The target was the SOS cell division inhibitor SulA from Marinobacterium.

Target sequence: MYASAIDYSANPTPAQVPQQGGQITGRVTEIIQHSREVSLSPLLLPMLAQLSRQNRWLAIVGAPAEITRESLAEAGVDMEHLWFLKPSRKHSTLDLASRALKARTCHAVVSWHPDLDEAGMGQLQLSAACSDTQGIVVRGGH

Starting binder sequence: SEELIKAVKEFYDRQRRDIEEIFAAGKENAESEEEVKRAKKFLKDAEKQMKKNAKKFAKSLLKEEEEEDEEDQ

The predicted pose of the binder on its target:
Amino acid sequence: MYASAIDYSANPTPAQVPQQGGQITGRVTEIIQHSREVSLSPLLLPMLAQLSRQNRWLAIVGAPAEITRESLAEAGVDMEHLWFLKPSRKHSTLDLASRALKARTCHAVVSWHPDLDEAGMGQLQLSAACSDTQGIVVRGGH
Amino acid sequence: SEELIKAVKEFYDRQRRDIEEIFAAGKENAESEEEVKRAKKFLKDAEKQMKKNAKKFAKSLLKEEEEEDEEDQ
């Protein structure tokens, strides 16, 4: 319960408005995990199931070990349009999430960034501004 | 116009490159034949969506080029 939804600033993030005046506002929702000992799965799994209802692709980038294919299926996620992406030596979590947002082929991109800085957030916001794809960034925790 | 055609082509090509990188990464994560088949389905769906995206992008650029002469149409 400590990683509640009330800590994410879904839309208004005034402290993170770098060059918003001249550009289309990106659709990036932040979810902040304040305690590493409290799982976000009870909050995130219903959200992911809801995002998957339209027979459109959902990309999951850098998900923690507790978010498994089995747990997603049990929560009612459409596994036929679910795309698991893990970072590698060739592609970071930021790179994969940014590419998925810019590709405009997914309904939503959900990514986990334990140490995202301002430049990385800006890159994600710009990538999301170029598309109708919903960006969801989970920060903190593991 | 020539600039519009070029812009739409570059937009499409960027999407294709990003899709190819995502496809390679997702295929590397595949744990079963079912997941490989799902990756191929993603690519097929993505190609359809890229064409739709390019059409929408071209339409938005044409709207910006048209001044205020809706009555000419």

All structures and binding effects here were predicted by computer, not measured.

## Design 1: positions 25, 38 and 42

Modeling suggested that, upon Ala25→Leu/Arg38→His/Phe42→Val, the binder lost much of its affinity. In its second helix, Arg38 had lain against target Trp57, Met79 and Glu80, and Phe42 against Trp57 and Trp83. Ala25, in the first helix, had grazed target Leu85 and Leu96. The variant could not be placed reliably, so lost aromatic packing was only one possible cause.

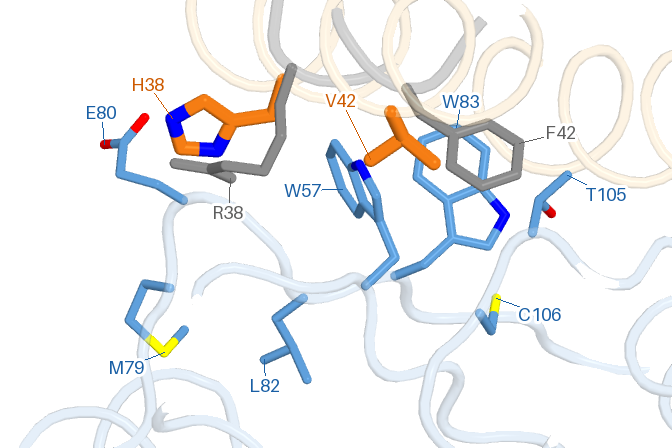
Arg38→His/Phe42→Val laid onto the earlier pose near Trp57, Met79, Glu80 and Trp83, with old side chains gray, new ones orange and target residues blue. These views use one predicted model apiece and draw its polar contacts as dashes; the description keeps to bonds found in a majority of the models.

## Design 2: positions 17 and 42

The Arg17→Lys/Phe42→Tyr variant was predicted to match the starting affinity. Tyrosine preserved the ring contacts with target Trp57 and Trp83 and added a hydrogen bond to Thr105, while Lys17 gave up a marginal contact with target Arg99. The site apparently accepted another aromatic ring, but the starting binder remained the working design.

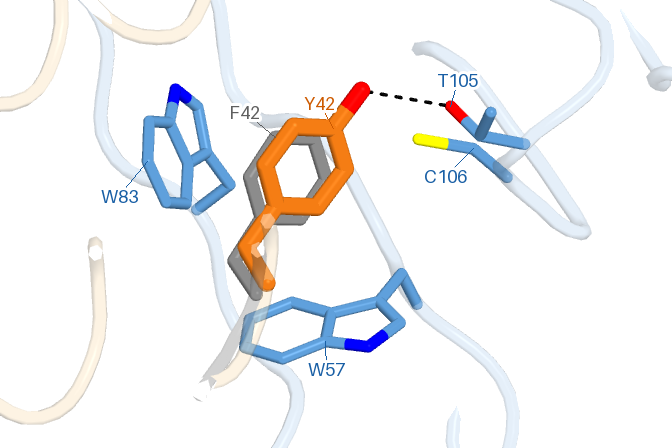
Phe42→Tyr beside target Trp57, Trp83 and Thr105.

## Design 3: positions 28 and 35

Introducing Glu28→Asp/Glu35→Trp lowered the predicted affinity. Binder Glu35 had formed a salt bridge with target Arg69, whereas Glu28 had no stable partner. Tryptophan cannot supply that charge, a plausible cause, although the modeled complex was too uncertain to show new contacts.

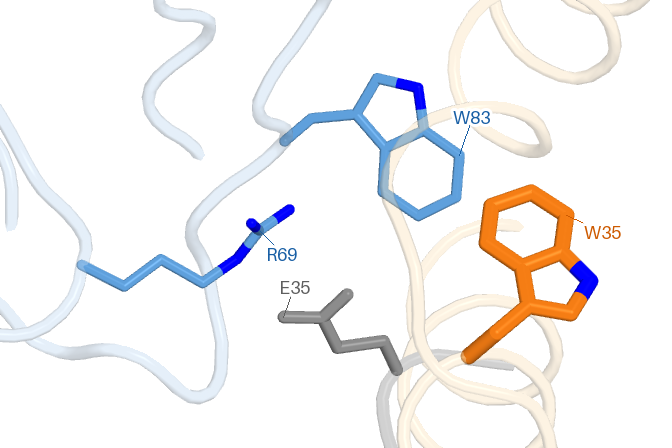
Glu35→Trp near target Arg69 and Trp83.

## Design 4: position 38

Modeling suggested that, upon Arg38→Gln, the binder gained affinity. Arginine had hydrogen-bonded to the backbone of target Met79. Glutamine bonded to the backbones of Met79, Glu80 and Leu82 while staying against Trp57. Its amide, both donor and acceptor, probably suited this exposed main chain better. Binder Lys41 also picked up a salt bridge with target Glu80. This became the working design.

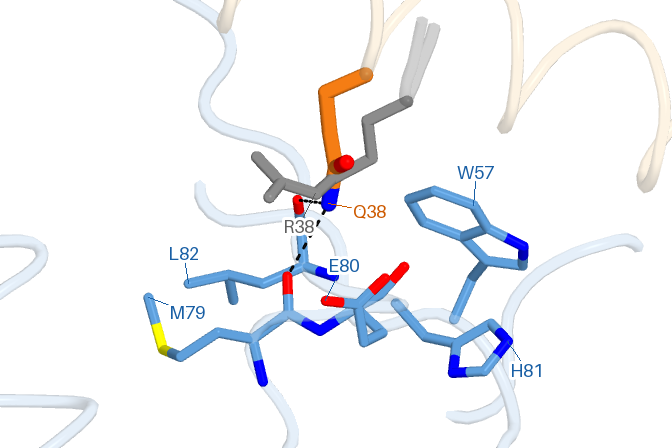
Arg38→Gln beside target Trp57, Met79, Glu80 and Leu82.

## Design 5: positions 28 and 35

The Glu28→Gln/Glu35→Val variant was expected to bind far more weakly than the working design. As in design 3, the binder's salt bridge to target Arg69 was removed and no trustworthy arrangement emerged. The repetition pointed to Glu35, though both designs also altered Glu28.

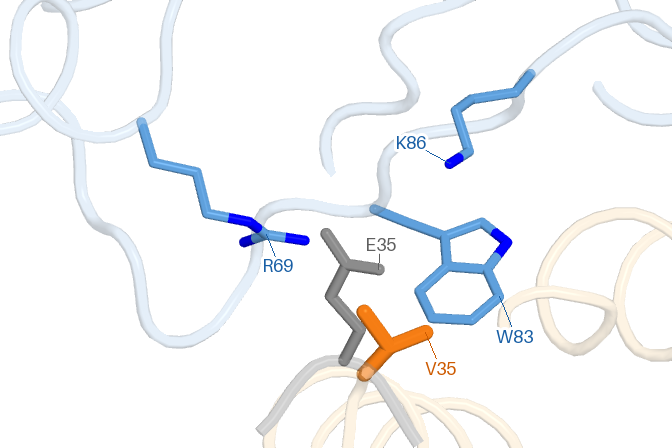
Glu35→Val near target Arg69, Trp83 and Lys86.

## Design 6: positions 23, 29 and 47

Introducing Phe23→Tyr/Asn29→Gln/Glu47→Lys raised the computed affinity. Gln29, in the first helix, kept asparagine's hydrogen bond to the backbone of target Lys86, and its longer side chain also reached Leu85. Tyr23 only brushed target Trp83, as phenylalanine had, and position 47 stayed clear of the target. The added reach may have helped, but it was not tested alone. All three replacements were carried forward.

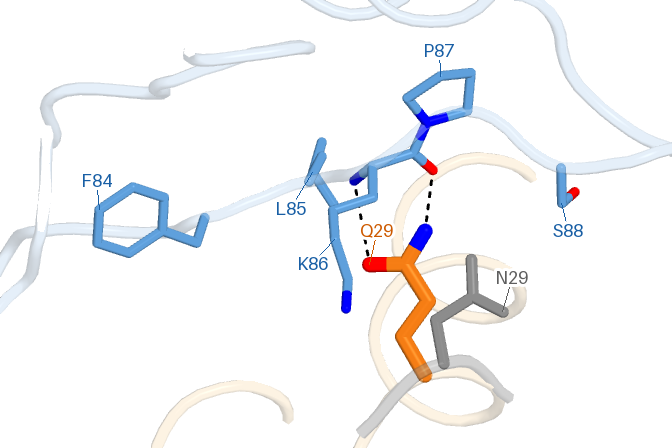
Asn29→Gln beside target Leu85 and Lys86.

## Design 7: positions 15, 53 and 60

Modeling suggested that, upon Gln15→Leu/Asn53→Asp/Ser60→Ala, affinity fell. Leu15 settled against target Ala103, which glutamine had only skimmed, and position 60 remained uninvolved. Asp53 exchanged a hydrogen bond to the backbone of target Arg104 for a salt bridge with that residue. Binder Ile19 and Gln49 meanwhile left target Thr105, and Gln38 left Trp57, which may have outweighed the gains.

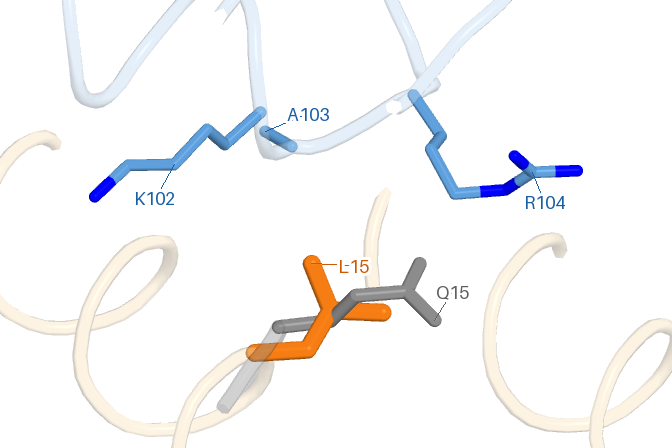
Gln15→Leu near target Lys102, Ala103 and Arg104.

## Design 8: positions 10 and 53

The Glu10→Lys/Asn53→Asp variant was predicted to lose affinity. Position 10 had no lasting target contact in either form. Asp53 again paired with target Arg104, and again binder Ile19 left Thr105 and Gln38 left Trp57. Gln38 also lost its bond to the target's Glu80 backbone. The new charge pair seemed to come at a cost elsewhere.

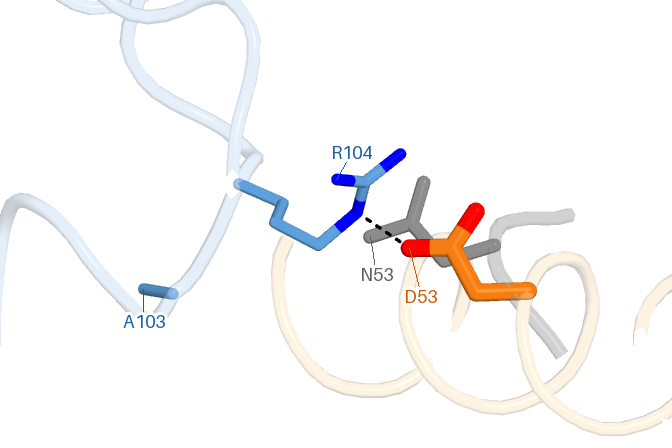
Asn53→Asp near target Ala103 and Arg104.

## Design 9: positions 18 and 41

Introducing Asp18→Glu/Lys41→His strengthened predicted binding. Asp18, in the first helix, had formed a salt bridge with target Arg99. The longer glutamate bridged to Lys102 as well and rested against Ala103. His41 gave up lysine's salt bridge with target Glu80 but retained the bond to its backbone and the contact with Trp57. Either replacement could have contributed, and both entered the working design.

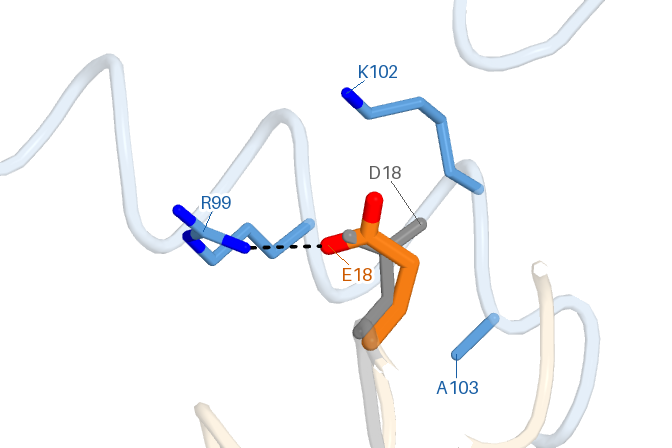
Asp18→Glu beside target Arg99, Lys102 and Ala103.

## Design 10: positions 22 and 49

Modeling suggested that, upon Ile22→Val/Gln49→Arg, the binder lost affinity. Ile22 had nestled among target Trp83, Arg99 and Ala100, and the shorter valine no longer reached Ala100. Arg49 still touched target Thr105 but brought a positive charge near target Arg56. Looser packing, repulsion or both could have been responsible.

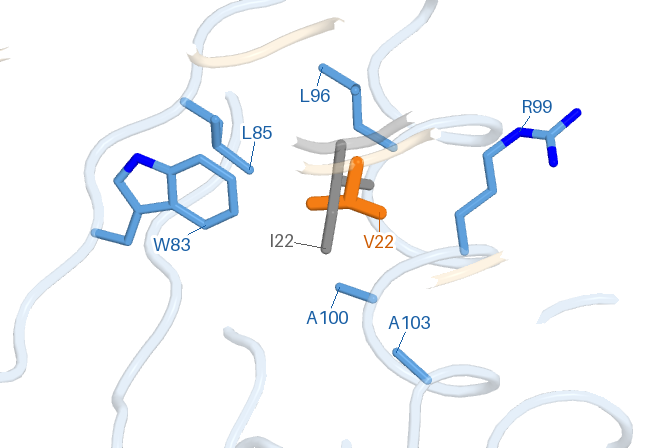
Ile22→Val among target Trp83, Leu85, Arg99 and Ala100.

## Design 11: positions 14 and 18

The Arg14→Asn/Glu18→Asn variant was expected to keep about the same affinity and was not adopted. Asn18 lay against target Arg99, Lys102 and Ala103 without salt bridges, while Asn14 made glancing contact with Lys102 and Arg104. A charge at position 18 thus appeared dispensable, although removing Arg14 from beside this basic patch might have compensated.

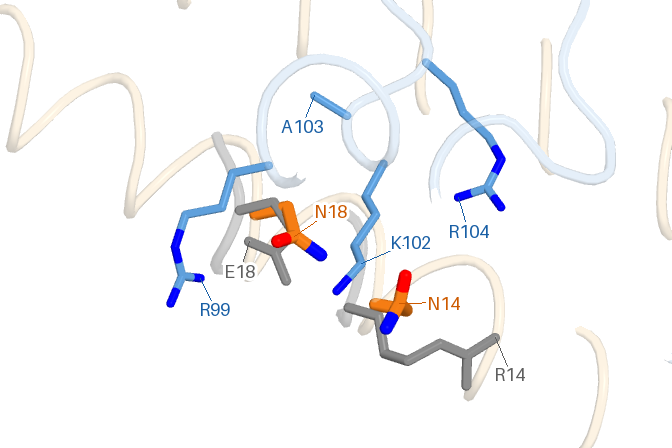
Arg14→Asn/Glu18→Asn near target Arg99, Lys102, Ala103 and Arg104.

## Design 12: positions 23, 26 and 42

Introducing Tyr23→Leu/Gly26→Leu/Phe42→Met reduced the modeled affinity. Leu23 lost tyrosine's light contact with target Trp83, and Met42 stayed on Trp57 and Trp83 but left Cys106. Leu26 pressed against target Leu85, which binder Gln29 no longer touched. Losing the aromatic rings and adding bulk in place of glycine were both plausible costs.

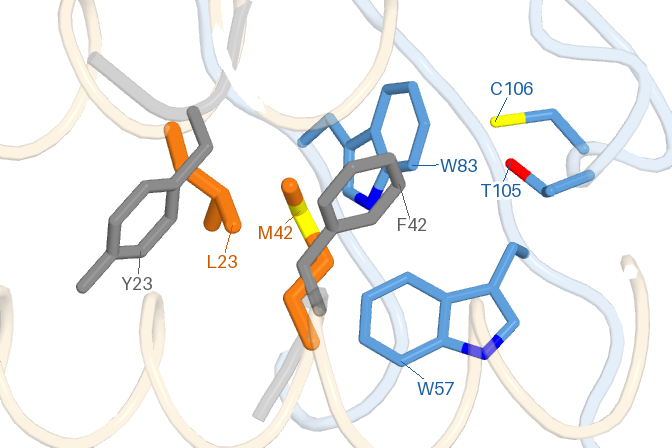
Tyr23→Leu/Phe42→Met near target Trp57, Trp83 and Cys106.

## Design 13: positions 22 and 29

Modeling suggested that, upon Ile22→Thr/Gln29→Arg, binding weakened. The smaller, more polar Thr22 touched target Trp83 and Leu85 but no longer Arg99 or Ala100. Arg29 left target Leu85 and moved its backbone hydrogen bond from Lys86 to Pro87. As in design 10, shrinking Ile22 sacrificed the Ala100 contact, hinting that this site needed filling.

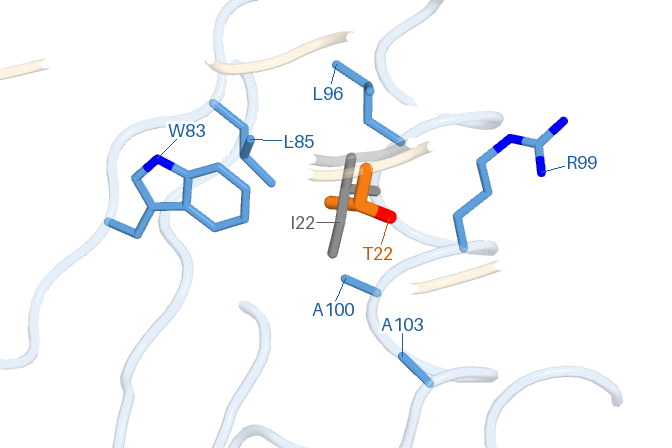
Ile22→Thr among target Trp83, Leu85, Arg99 and Ala100.

## Design 14: positions 18 and 39

The Glu18→Leu/Ala39→Met variant was predicted to lose a great deal of affinity. Leu18 stayed against target Lys102 and Ala103 without glutamate's salt bridges, and Met39 touched target Trp83 as alanine had. Because Asn18 had been tolerated, lost charge alone was an unlikely explanation. A nonpolar group beside basic residues, or crowding at Trp83, may have mattered more.

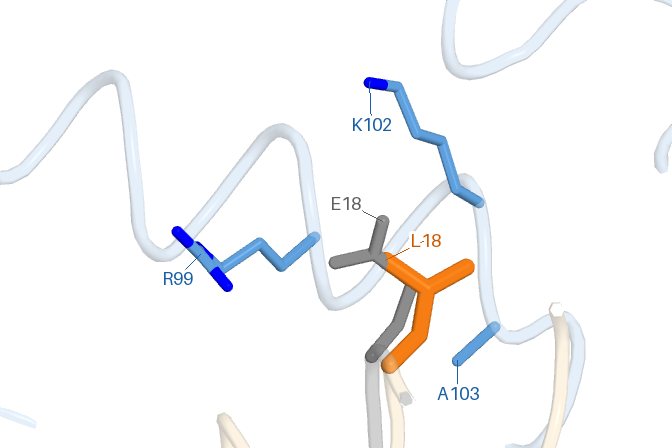
Glu18→Leu beside target Arg99, Lys102 and Ala103.

## Design 15: positions 11, 23 and 38

Introducing Phe11→Trp/Tyr23→Lys/Gln38→Asn sharply lowered the predicted affinity. The shorter Asn38 still bonded to the backbone of target Met79 but not to Glu80 or Leu82, undoing the bonds gained in design 4. Trp11 and Lys23 remained marginal against target Arg104 and Trp83, respectively. The shortened amide was a likely contributor, though the lost ring at position 23 could also have counted.

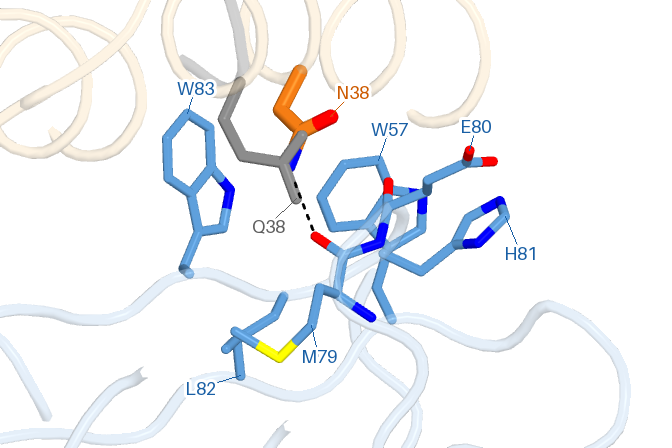
Gln38→Asn beside target Trp57, Met79, Glu80 and Leu82.

## Design 16: positions 21 and 53

Modeling suggested that, upon Glu21→Val/Asn53→Asp, the binder gained affinity. Val21 kept glutamate's contact with target Arg99 and added His91, probably offering both a compact nonpolar surface. Asp53 again paired with target Arg104. Binder Gln15 now hydrogen-bonded to the target's Ala103 backbone, and Ile22 shifted its side chain from Trp83 to Leu85 while its backbone bonded to Trp83. Since Asp53 had accompanied earlier losses, Val21 was the likelier contributor, but it was never isolated. Both replacements joined the working design.

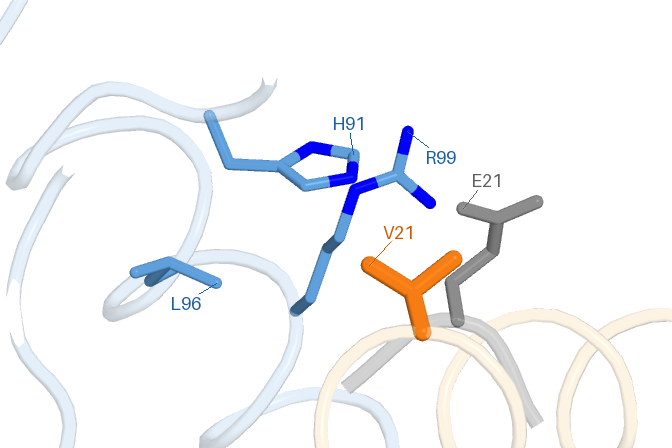
Glu21→Val near target His91, Leu96 and Arg99.

## Design 17: position 23

The Tyr23→Glu variant was expected to bind far more weakly. Tyr23 had by now come to rest against target Trp83, which glutamate scarcely reached. Binder Ile22 also lost its contact with Leu85, and Gln15 its packing against Ala103. This lone replacement suggested that the ring supported the surrounding interface, consistent with the losses in designs containing Leu23 or Lys23.

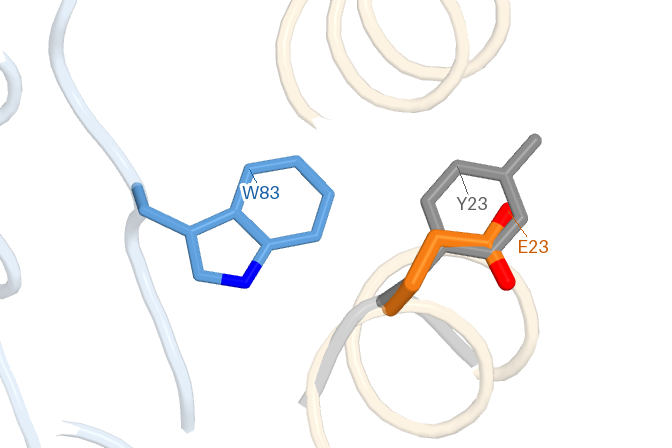
Tyr23→Glu beside target Trp83.

## Design 18: positions 10 and 14

Introducing Glu10→Lys/Arg14→Asn left the predicted affinity about unchanged. Neither first-helix position engaged the target steadily before or after, which probably explained the tolerance. The working design stayed as it was.

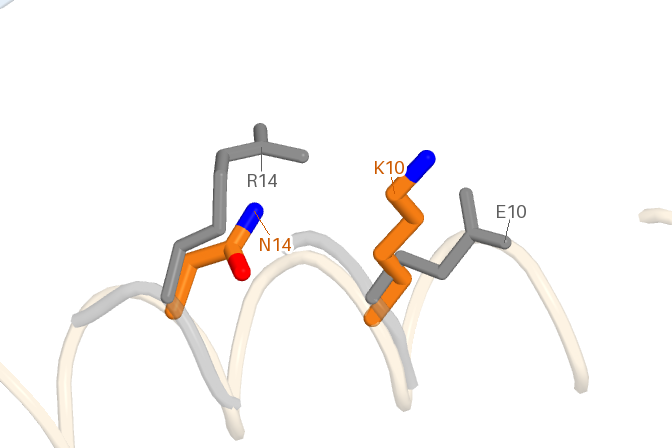
Glu10→Lys/Arg14→Asn, with no target residue close enough to draw.

## What the predictions favored

Design 16 was the best overall, with a confidently modeled interface and far stronger predicted binding than the start. It carried Asp18→Glu/Glu21→Val/Phe23→Tyr/Asn29→Gln/Arg38→Gln/Lys41→His/Glu47→Lys/Asn53→Asp.

Final binder sequence: SEELIKAVKEFYDRQRREIEVIYAAGKEQAESEEEVKQAKHFLKDAKKQMKKDAKKFAKSLLKEEEEEDEEDQ

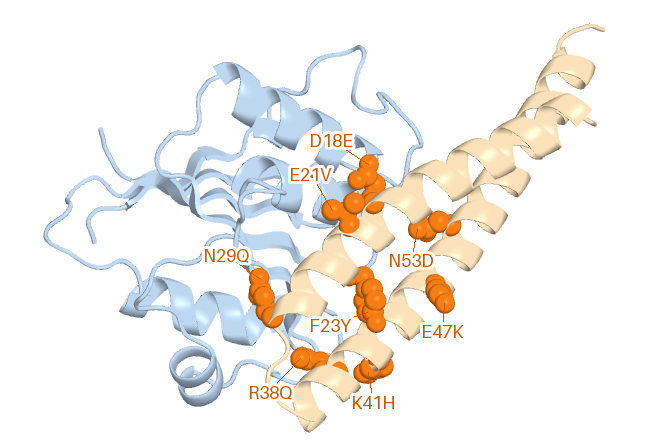
The final complex, with the target pale blue, the binder pale orange and side chains that differ from the start as orange spheres.

The clearest predicted preferences, each backed by a lone replacement, were glutamine at binder position 38, against the target backbone from Met79 to Leu82, and an aromatic ring at 23, against Trp83.

With evidence only from combined replacements, the predictions also favored phenylalanine or tyrosine at 42 for target Trp57 and Trp83, and isoleucine at 22 for Leu85 and Ala100. Valine at 21 suited target His91 and Arg99, and glutamine at 29 reached Leu85 and Lys86. The target's basic residues appeared to favor glutamate at 35, opposite Arg69, and a polar side chain, not necessarily charged, at 18, beside Arg99 and Lys102. Aspartate at 53 paired consistently with Arg104 but appeared in both gains and losses.

The predictions argued most directly against glutamate at 23. More tentatively, they disfavored shortening residue 22 or Gln38, removing the ring at 42 or the acid at 35, leucine at 18, added bulk at 26 or 39, and a positive charge at 49 near target Arg56.